Researcher: The target is a chromo domain-containing protein from Aphanomyces astaci.

Target sequence: MLKVKSIAGHKLVPDVKDFMLEVLWEGFEDIESSWEPLQKLMHECPAVVKNYVEGAKTASEGDALRKAMKRARAKN

Starting minibinder: SLILALREARRRAFELADQPSVSKEDLEYMKRKAKELREEVKKVNHPVAKRSIENLEWLVKILENRYKRQQQ

Backbone model:
Amino acid sequence: MLKVKSIAGHKLVPDVKDFMLEVLWEGFEDIESSWEPLQKLMHECPAVVKNYVEGAKTASEGDALRKAMKRARAKN
Amino acid sequence: SLILALREARRRAFELADQPSVSKEDLEYMKRKAKELREEVKKVNHPVAKRSIENLEWLVKILENRYKRQQQ
């Protein structure tokens, strides 16, 4: 089973109104990252997503990230 | 390498998704690339490669849906 090490970045995908988060996997190199929808990660590992979003609150997209996280949490 | 090829295809798909519209030529390129890489991923038992091709296929579907909407 793959274990999430950390979130390395985010990118907005307007067509689906969700963020993609860059995931670094425990035990793999950084170049082996994958991009996962924020909604999916909130279902699978909400604490890791919350930590990333809270650390990004001063970033240009910080408010949008928090809103996306809250929407995904409400659906769970 | 397969991982680097998956990363480059994903980079291109995100680049296209950042544009307001997608051309038929770019969509067909991405569809072809995703099919080729899926075949390569099938040949290996690498869990990250499997997730990476799933990511790419999802992005290509987004681009395809956008293209279809552009034609309406």

Modeller: Every structure and effect here is a computed prediction, unconfirmed by experiment.

Researcher: What does V48Y/N55F do to the starting binder?

Modeller: The mutant ranks worse, so the starting sequence remains the working design. In the binder's third helix, V48 sits against target L2, W25, F28 and E32, while N55 touches target W35 and hydrogen-bonds to its backbone. With two aromatic replacements, the binder has no reliable placement. Crowding is plausible, but neither substitution can be blamed alone.

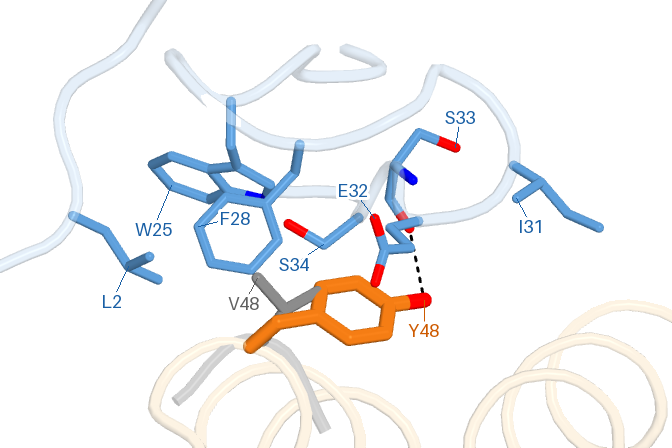
V48Y beside target L2, W25, F28 and E32, with the old side chain gray, the new one orange and target residues blue. The close-ups each come from a single predicted structure, whose polar contacts are dashed; only those that persist from model to model count as bonds in the text.

Researcher: What about R51K, in the same helix?

Modeller: The predicted effect is strongly positive, and R51K enters the working design. Like arginine, lysine lies against target L2 and W25 and pairs with E36, close to the like-charged K40. The salt bridge to target E44 disappears, while binder R7 gains one with target E22. The slimmer lysine may fit this spot more easily.

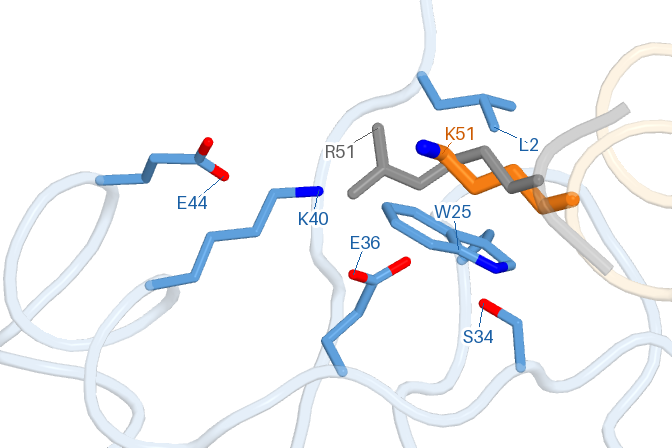
R51K with target L2, W25, E36, K40 and E44.

Researcher: How does N55S fare?

Modeller: It is predicted to be harmless, with no gain, so N55 stays. Serine keeps the hydrogen bond to the backbone of target W35 but gives up packing against that residue. Elsewhere, salt bridges form to target K11 and K40 and the one to E22 goes, so the changes may cancel.

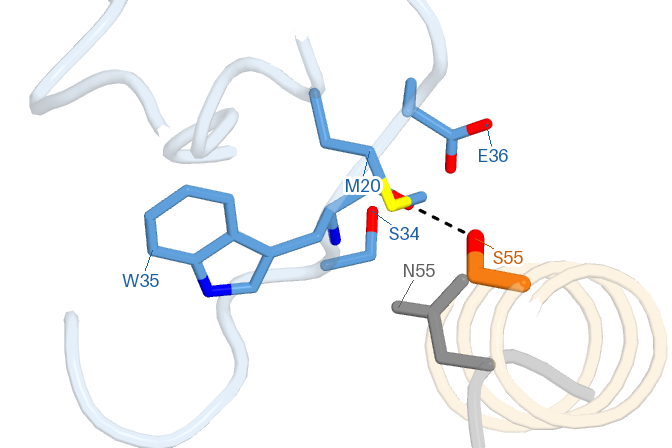
N55S with target M20, W35 and E36.

Researcher: And R10I/V48I?

Modeller: This pair is predicted to be helpful, and both substitutions carry forward. In the binder's first helix, I10 still touches target W35 but lacks arginine's hydrogen bonds to S33. Binder I48 retains target W25, F28 and E32 while leaving L2, and binder D18 gains a salt bridge with target K11. Isoleucine plausibly suits both aromatic surfaces, though the credit cannot be divided.

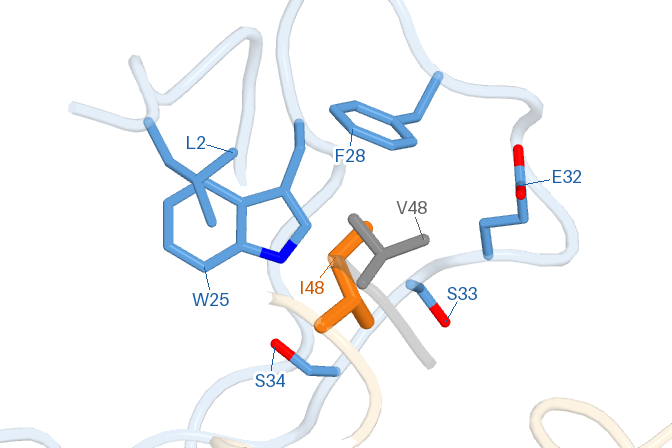
V48I with target L2, W25, F28 and E32.

Researcher: What happens with N55Y?

Modeller: This mutant is expected to be a much weaker binder and is dropped. In the working design, N55 touches target M20 and hydrogen-bonds to target E36 and the W35 backbone. Tyrosine loses both bonds, instead lying across target M20, E36 and P37 and bonding to K40. Binder L59 also leaves target M20. The ring may be too large to let the helix sit close to the target strand.

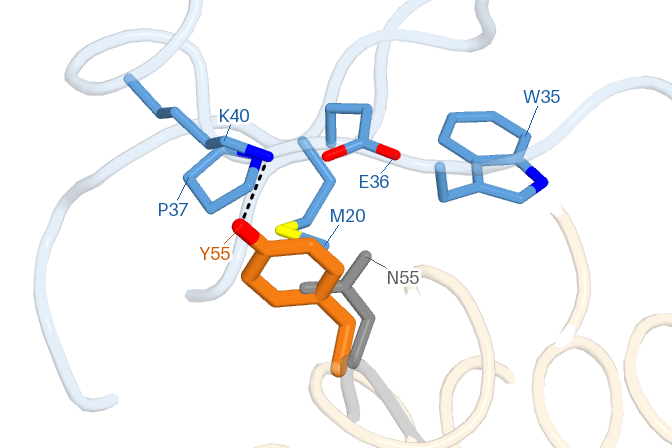
N55Y with target M20, W35, E36, P37 and K40.

Researcher: Where does I48R/I62A rank?

Modeller: It ranks far worse, and both isoleucines stay. Binder I48 covers target W25, F28 and E32, and binder I62 meets target V13, D15 and V16. The mutant cannot be placed with confidence. A charge against the aromatic patch or lost packing at binder position 62 could be responsible.

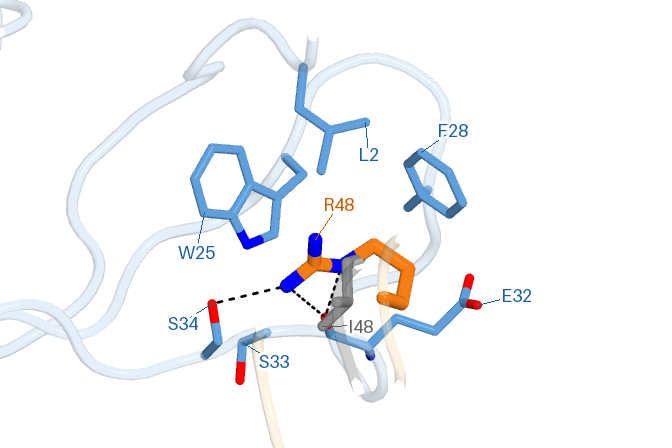
I48R with target W25, F28 and E32.

Researcher: What is the prediction for R7M/I48L?

Modeller: The predicted effect is strongly negative, so neither is kept. Methionine still touches target I31 but loses arginine's hydrogen bond to that backbone and its salt bridge with target E22. Leucine has the same neighbours as isoleucine, yet packing is lost between binder K51 and target E36, and between binder L59 and target M20. The missing polar bonds or leucine's different branching might matter.

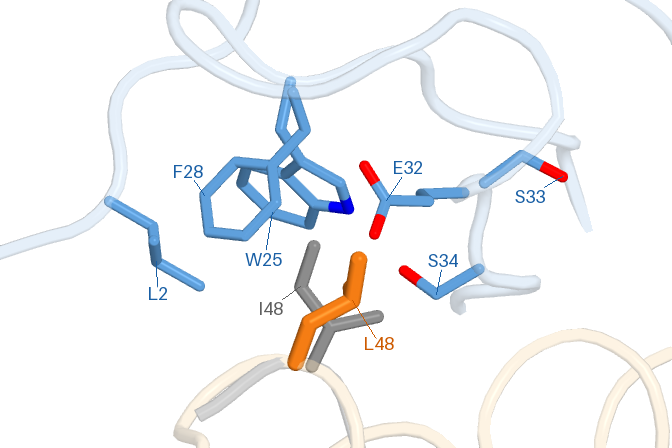
I48L with target W25, F28 and E32.

Researcher: How about N55T?

Modeller: This mutant is expected to be a much stronger binder and becomes the working design. Threonine preserves the contact with target M20 and the bond to the W35 backbone, dropping the bond to E36. Binder H46 regains a hydrogen bond to target E32, while binder R7 and L59 lose contacts. These shifts do not readily explain so large a gain; perhaps a compact, branched side chain fits especially well against the strand.

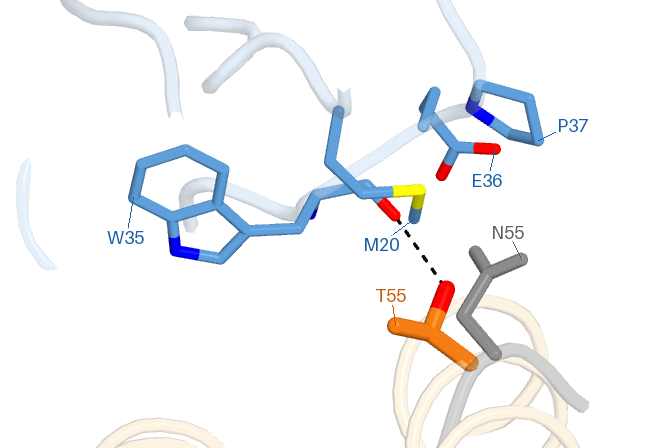
N55T with target M20, W35 and E36.

Researcher: What does H46S/T55N do?

Modeller: It is predicted to be harmful and is set aside. In a binder loop, H46 touches target F28 and hydrogen-bonds to E32, whereas serine makes no lasting contact. Asparagine recovers its bond to target E36, but it reverses a favorable substitution, which could explain the decline without any cost from serine.

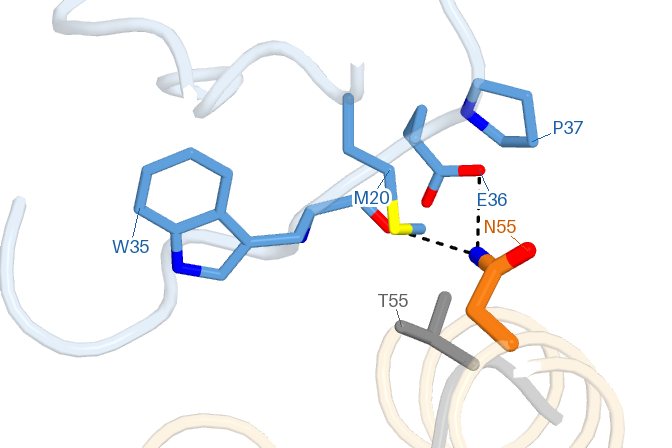
T55N with target M20, W35 and E36.

Researcher: And K51R in the present working design?

Modeller: It ranks worse, so lysine stays. Arginine forms salt bridges with target E36 and E44, but it leaves target L2, and binder H46 loses its hold on target F28 and E32. The added charge pairs apparently do not make up for a disturbed fit nearby.

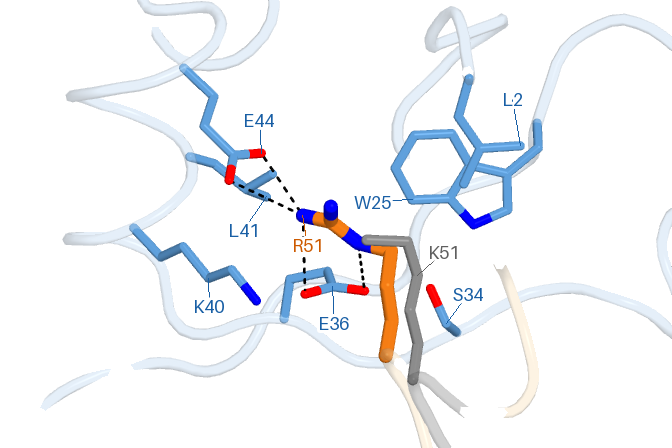
K51R with target L2, W25, E36, K40 and E44.

Researcher: What comes of I62V?

Modeller: It is predicted to be tolerated, ranking about level, and I62 is retained. Either side chain rests against target D15, so isoleucine's extra carbon seems to add little here.

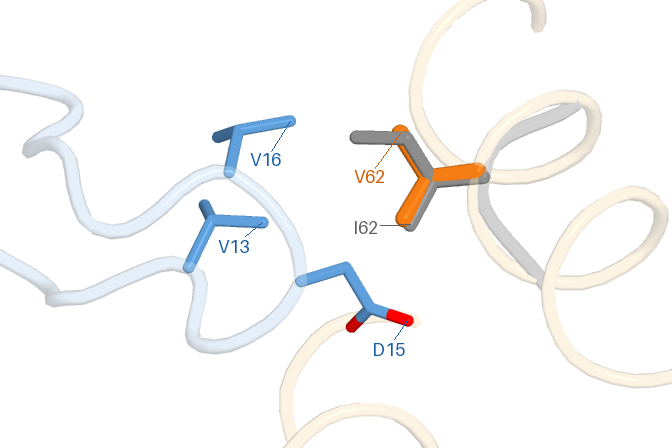
I62V with target V13, D15 and V16.

Researcher: What about the combination H46S/K51R?

Modeller: The predicted effect is negative, leaving the working design unchanged. Serine gives up histidine's contacts with target F28 and E32, while arginine again trades target L2 for salt bridges to E36 and E44. Since K51R alone also ranks worse, the cost of H46S remains uncertain.

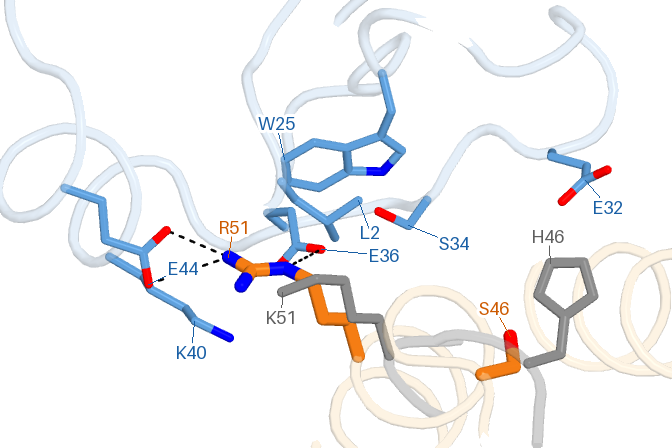
H46S/K51R with target L2, W25, E32, E36 and E44.

Researcher: How does W58Y compare?

Modeller: It ranks about the same, and tryptophan stays. Binder W58, in the third helix, spans target V13, V16 and M20, while tyrosine reaches only M20. An aromatic ring against that methionine may be sufficient.

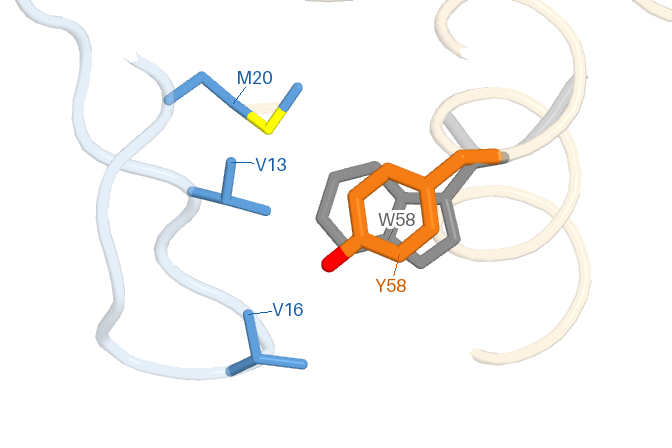
W58Y with target V13, V16 and M20.

Researcher: And R7K/W58Y?

Modeller: The predicted effect is neutral, and the pair is not adopted. Lysine keeps arginine's hydrogen bond to target S33 and bonds to the I31 backbone, but loses the I31 packing and the E22 salt bridge. Tyrosine again meets only target M20. That salt bridge therefore looks dispensable in this setting.

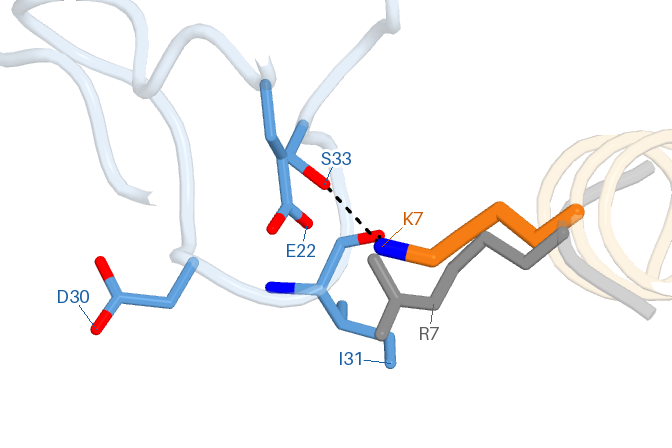
R7K with target E22, I31 and S33.

Researcher: What does I48E do?

Modeller: It is predicted to be severely damaging, so I48 remains. Isoleucine packs against target W25, F28 and E32, whereas the glutamate mutant has no dependable pose. A carboxylate would probably be costly to bury against aromatic rings and be repelled by target E32. This single substitution supports a need for nonpolar character here.

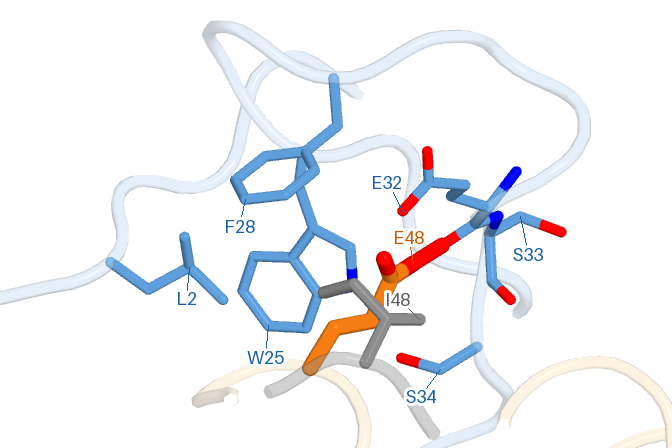
I48E with target W25, F28 and E32.

Researcher: How does I48V/K51R fare?

Modeller: Restoring these two starting residues is expected to give a weaker binder, and neither is kept. Valine reaches target L2 but leaves E32, and arginine adds salt bridges to target E36 and E44. K51R alone produces a similar decline, so valine is not clearly at fault.

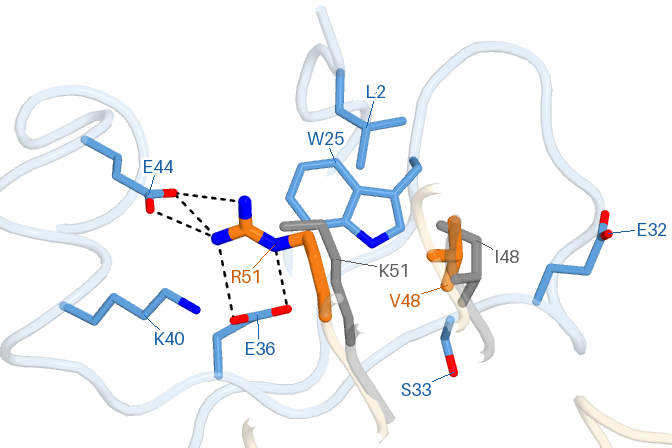
I48V/K51R with target L2, W25, E32, E36 and E44.

Researcher: What is the effect of L59A?

Modeller: The mutant ranks far worse and is discarded. Binder L59 only grazes target V13, and alanine has no persistent target contact, so the contacts do not explain a loss this large. Leucine may support the binder's own packing and help position its third helix.

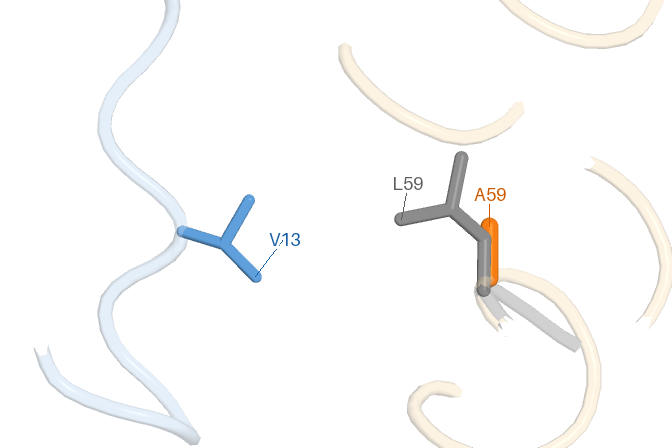
L59A with target V13.

Researcher: What about R7L/A17S, both in the first helix?

Modeller: The pair is predicted to be harmless but brings no advantage, so it is not carried forward. Leucine rests against target S33, replacing arginine's interactions with E22, I31 and S33. Serine, like alanine, just brushes target P14 and D15, and binder H46 loses its bond to target E32. This tolerance at binder position 7 hints that I48L drives the R7M/I48L decline, without proving it.

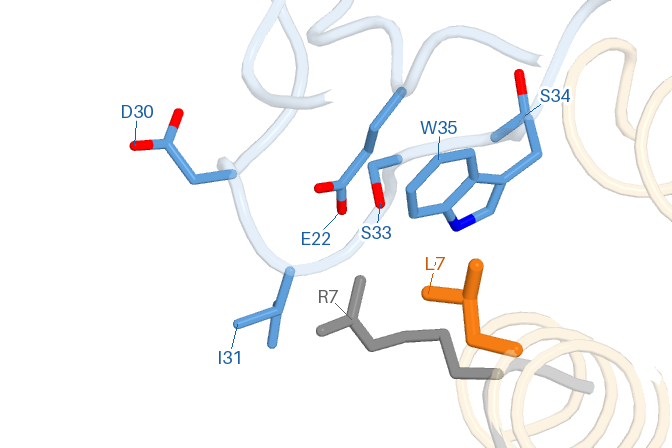
R7L with target E22, I31 and S33.

Researcher: And D18F?

Modeller: It is predicted to be very harmful, and aspartate stays. Binder D18, in the first helix, forms a salt bridge with target K11. Phenylalanine instead lies against target L12 and P14, and binder I10 loses target W35. The new nonpolar contacts seem a poor exchange for the charge pair, and the ring may also displace the helix.

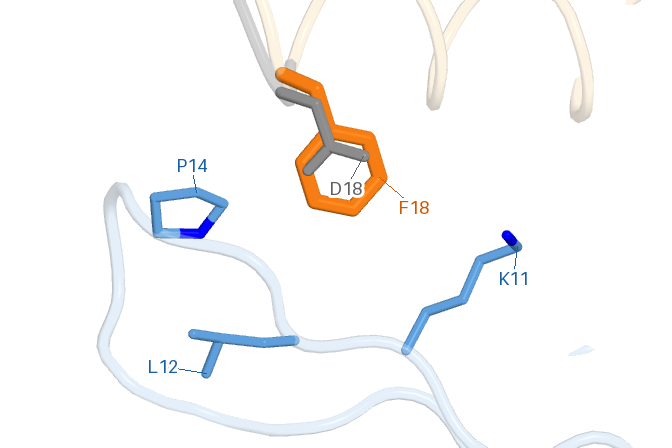
D18F with target K11, L12 and P14.

Researcher: Which design ranks best overall?

Modeller: The one carrying R10I/V48I/R51K/N55T. It ranks far better than the start, and its interface is predicted with confidence.

Final sequence: SLILALREAIRRAFELADQPSVSKEDLEYMKRKAKELREEVKKVNHPIAKKSIETLEWLVKILENRYKRQQQ

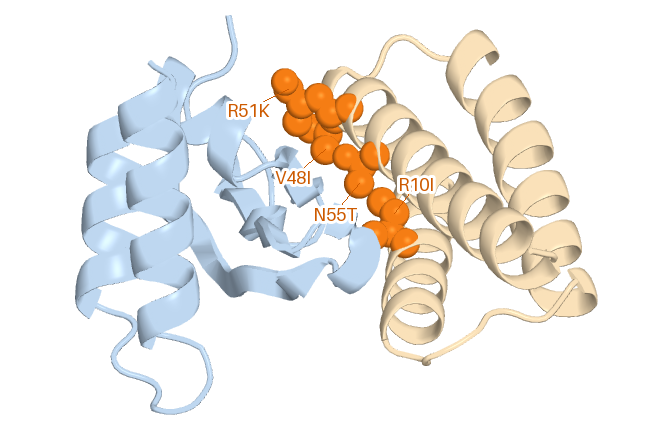
The final complex, with the target pale blue, the binder pale orange and the side chains changed by R10I/V48I/R51K/N55T as orange spheres.

Researcher: What does this target want from a binder?

Modeller: The predictions favor a close fit along the binder's third helix. They favor a branched nonpolar residue, isoleucine, at position 48 against target W25 and F28, and lysine over arginine at 51 beside target L2 and W25. At binder position 55 they favor a small side chain that hydrogen-bonds to the target W35 backbone, with threonine well ahead of asparagine, which serine only matches. They also favor keeping binder L59, despite its scant contact, and binder D18 opposite target K11.

In the modelled complex, binder I10 and F14 cover target W35, binder H46 meets target F28 and E32, and binder R66 and R69 pair with target D15, though no mutant isolates their contributions. There is room for variation at binder positions 7, 17, 58 and 62.

The predictions argue against charge at binder position 48, a bulky ring at 55 or 18, and alanine at 59. They also warn against judging by salt bridges alone, since arginine at binder position 51 makes more of them than lysine and still ranks worse.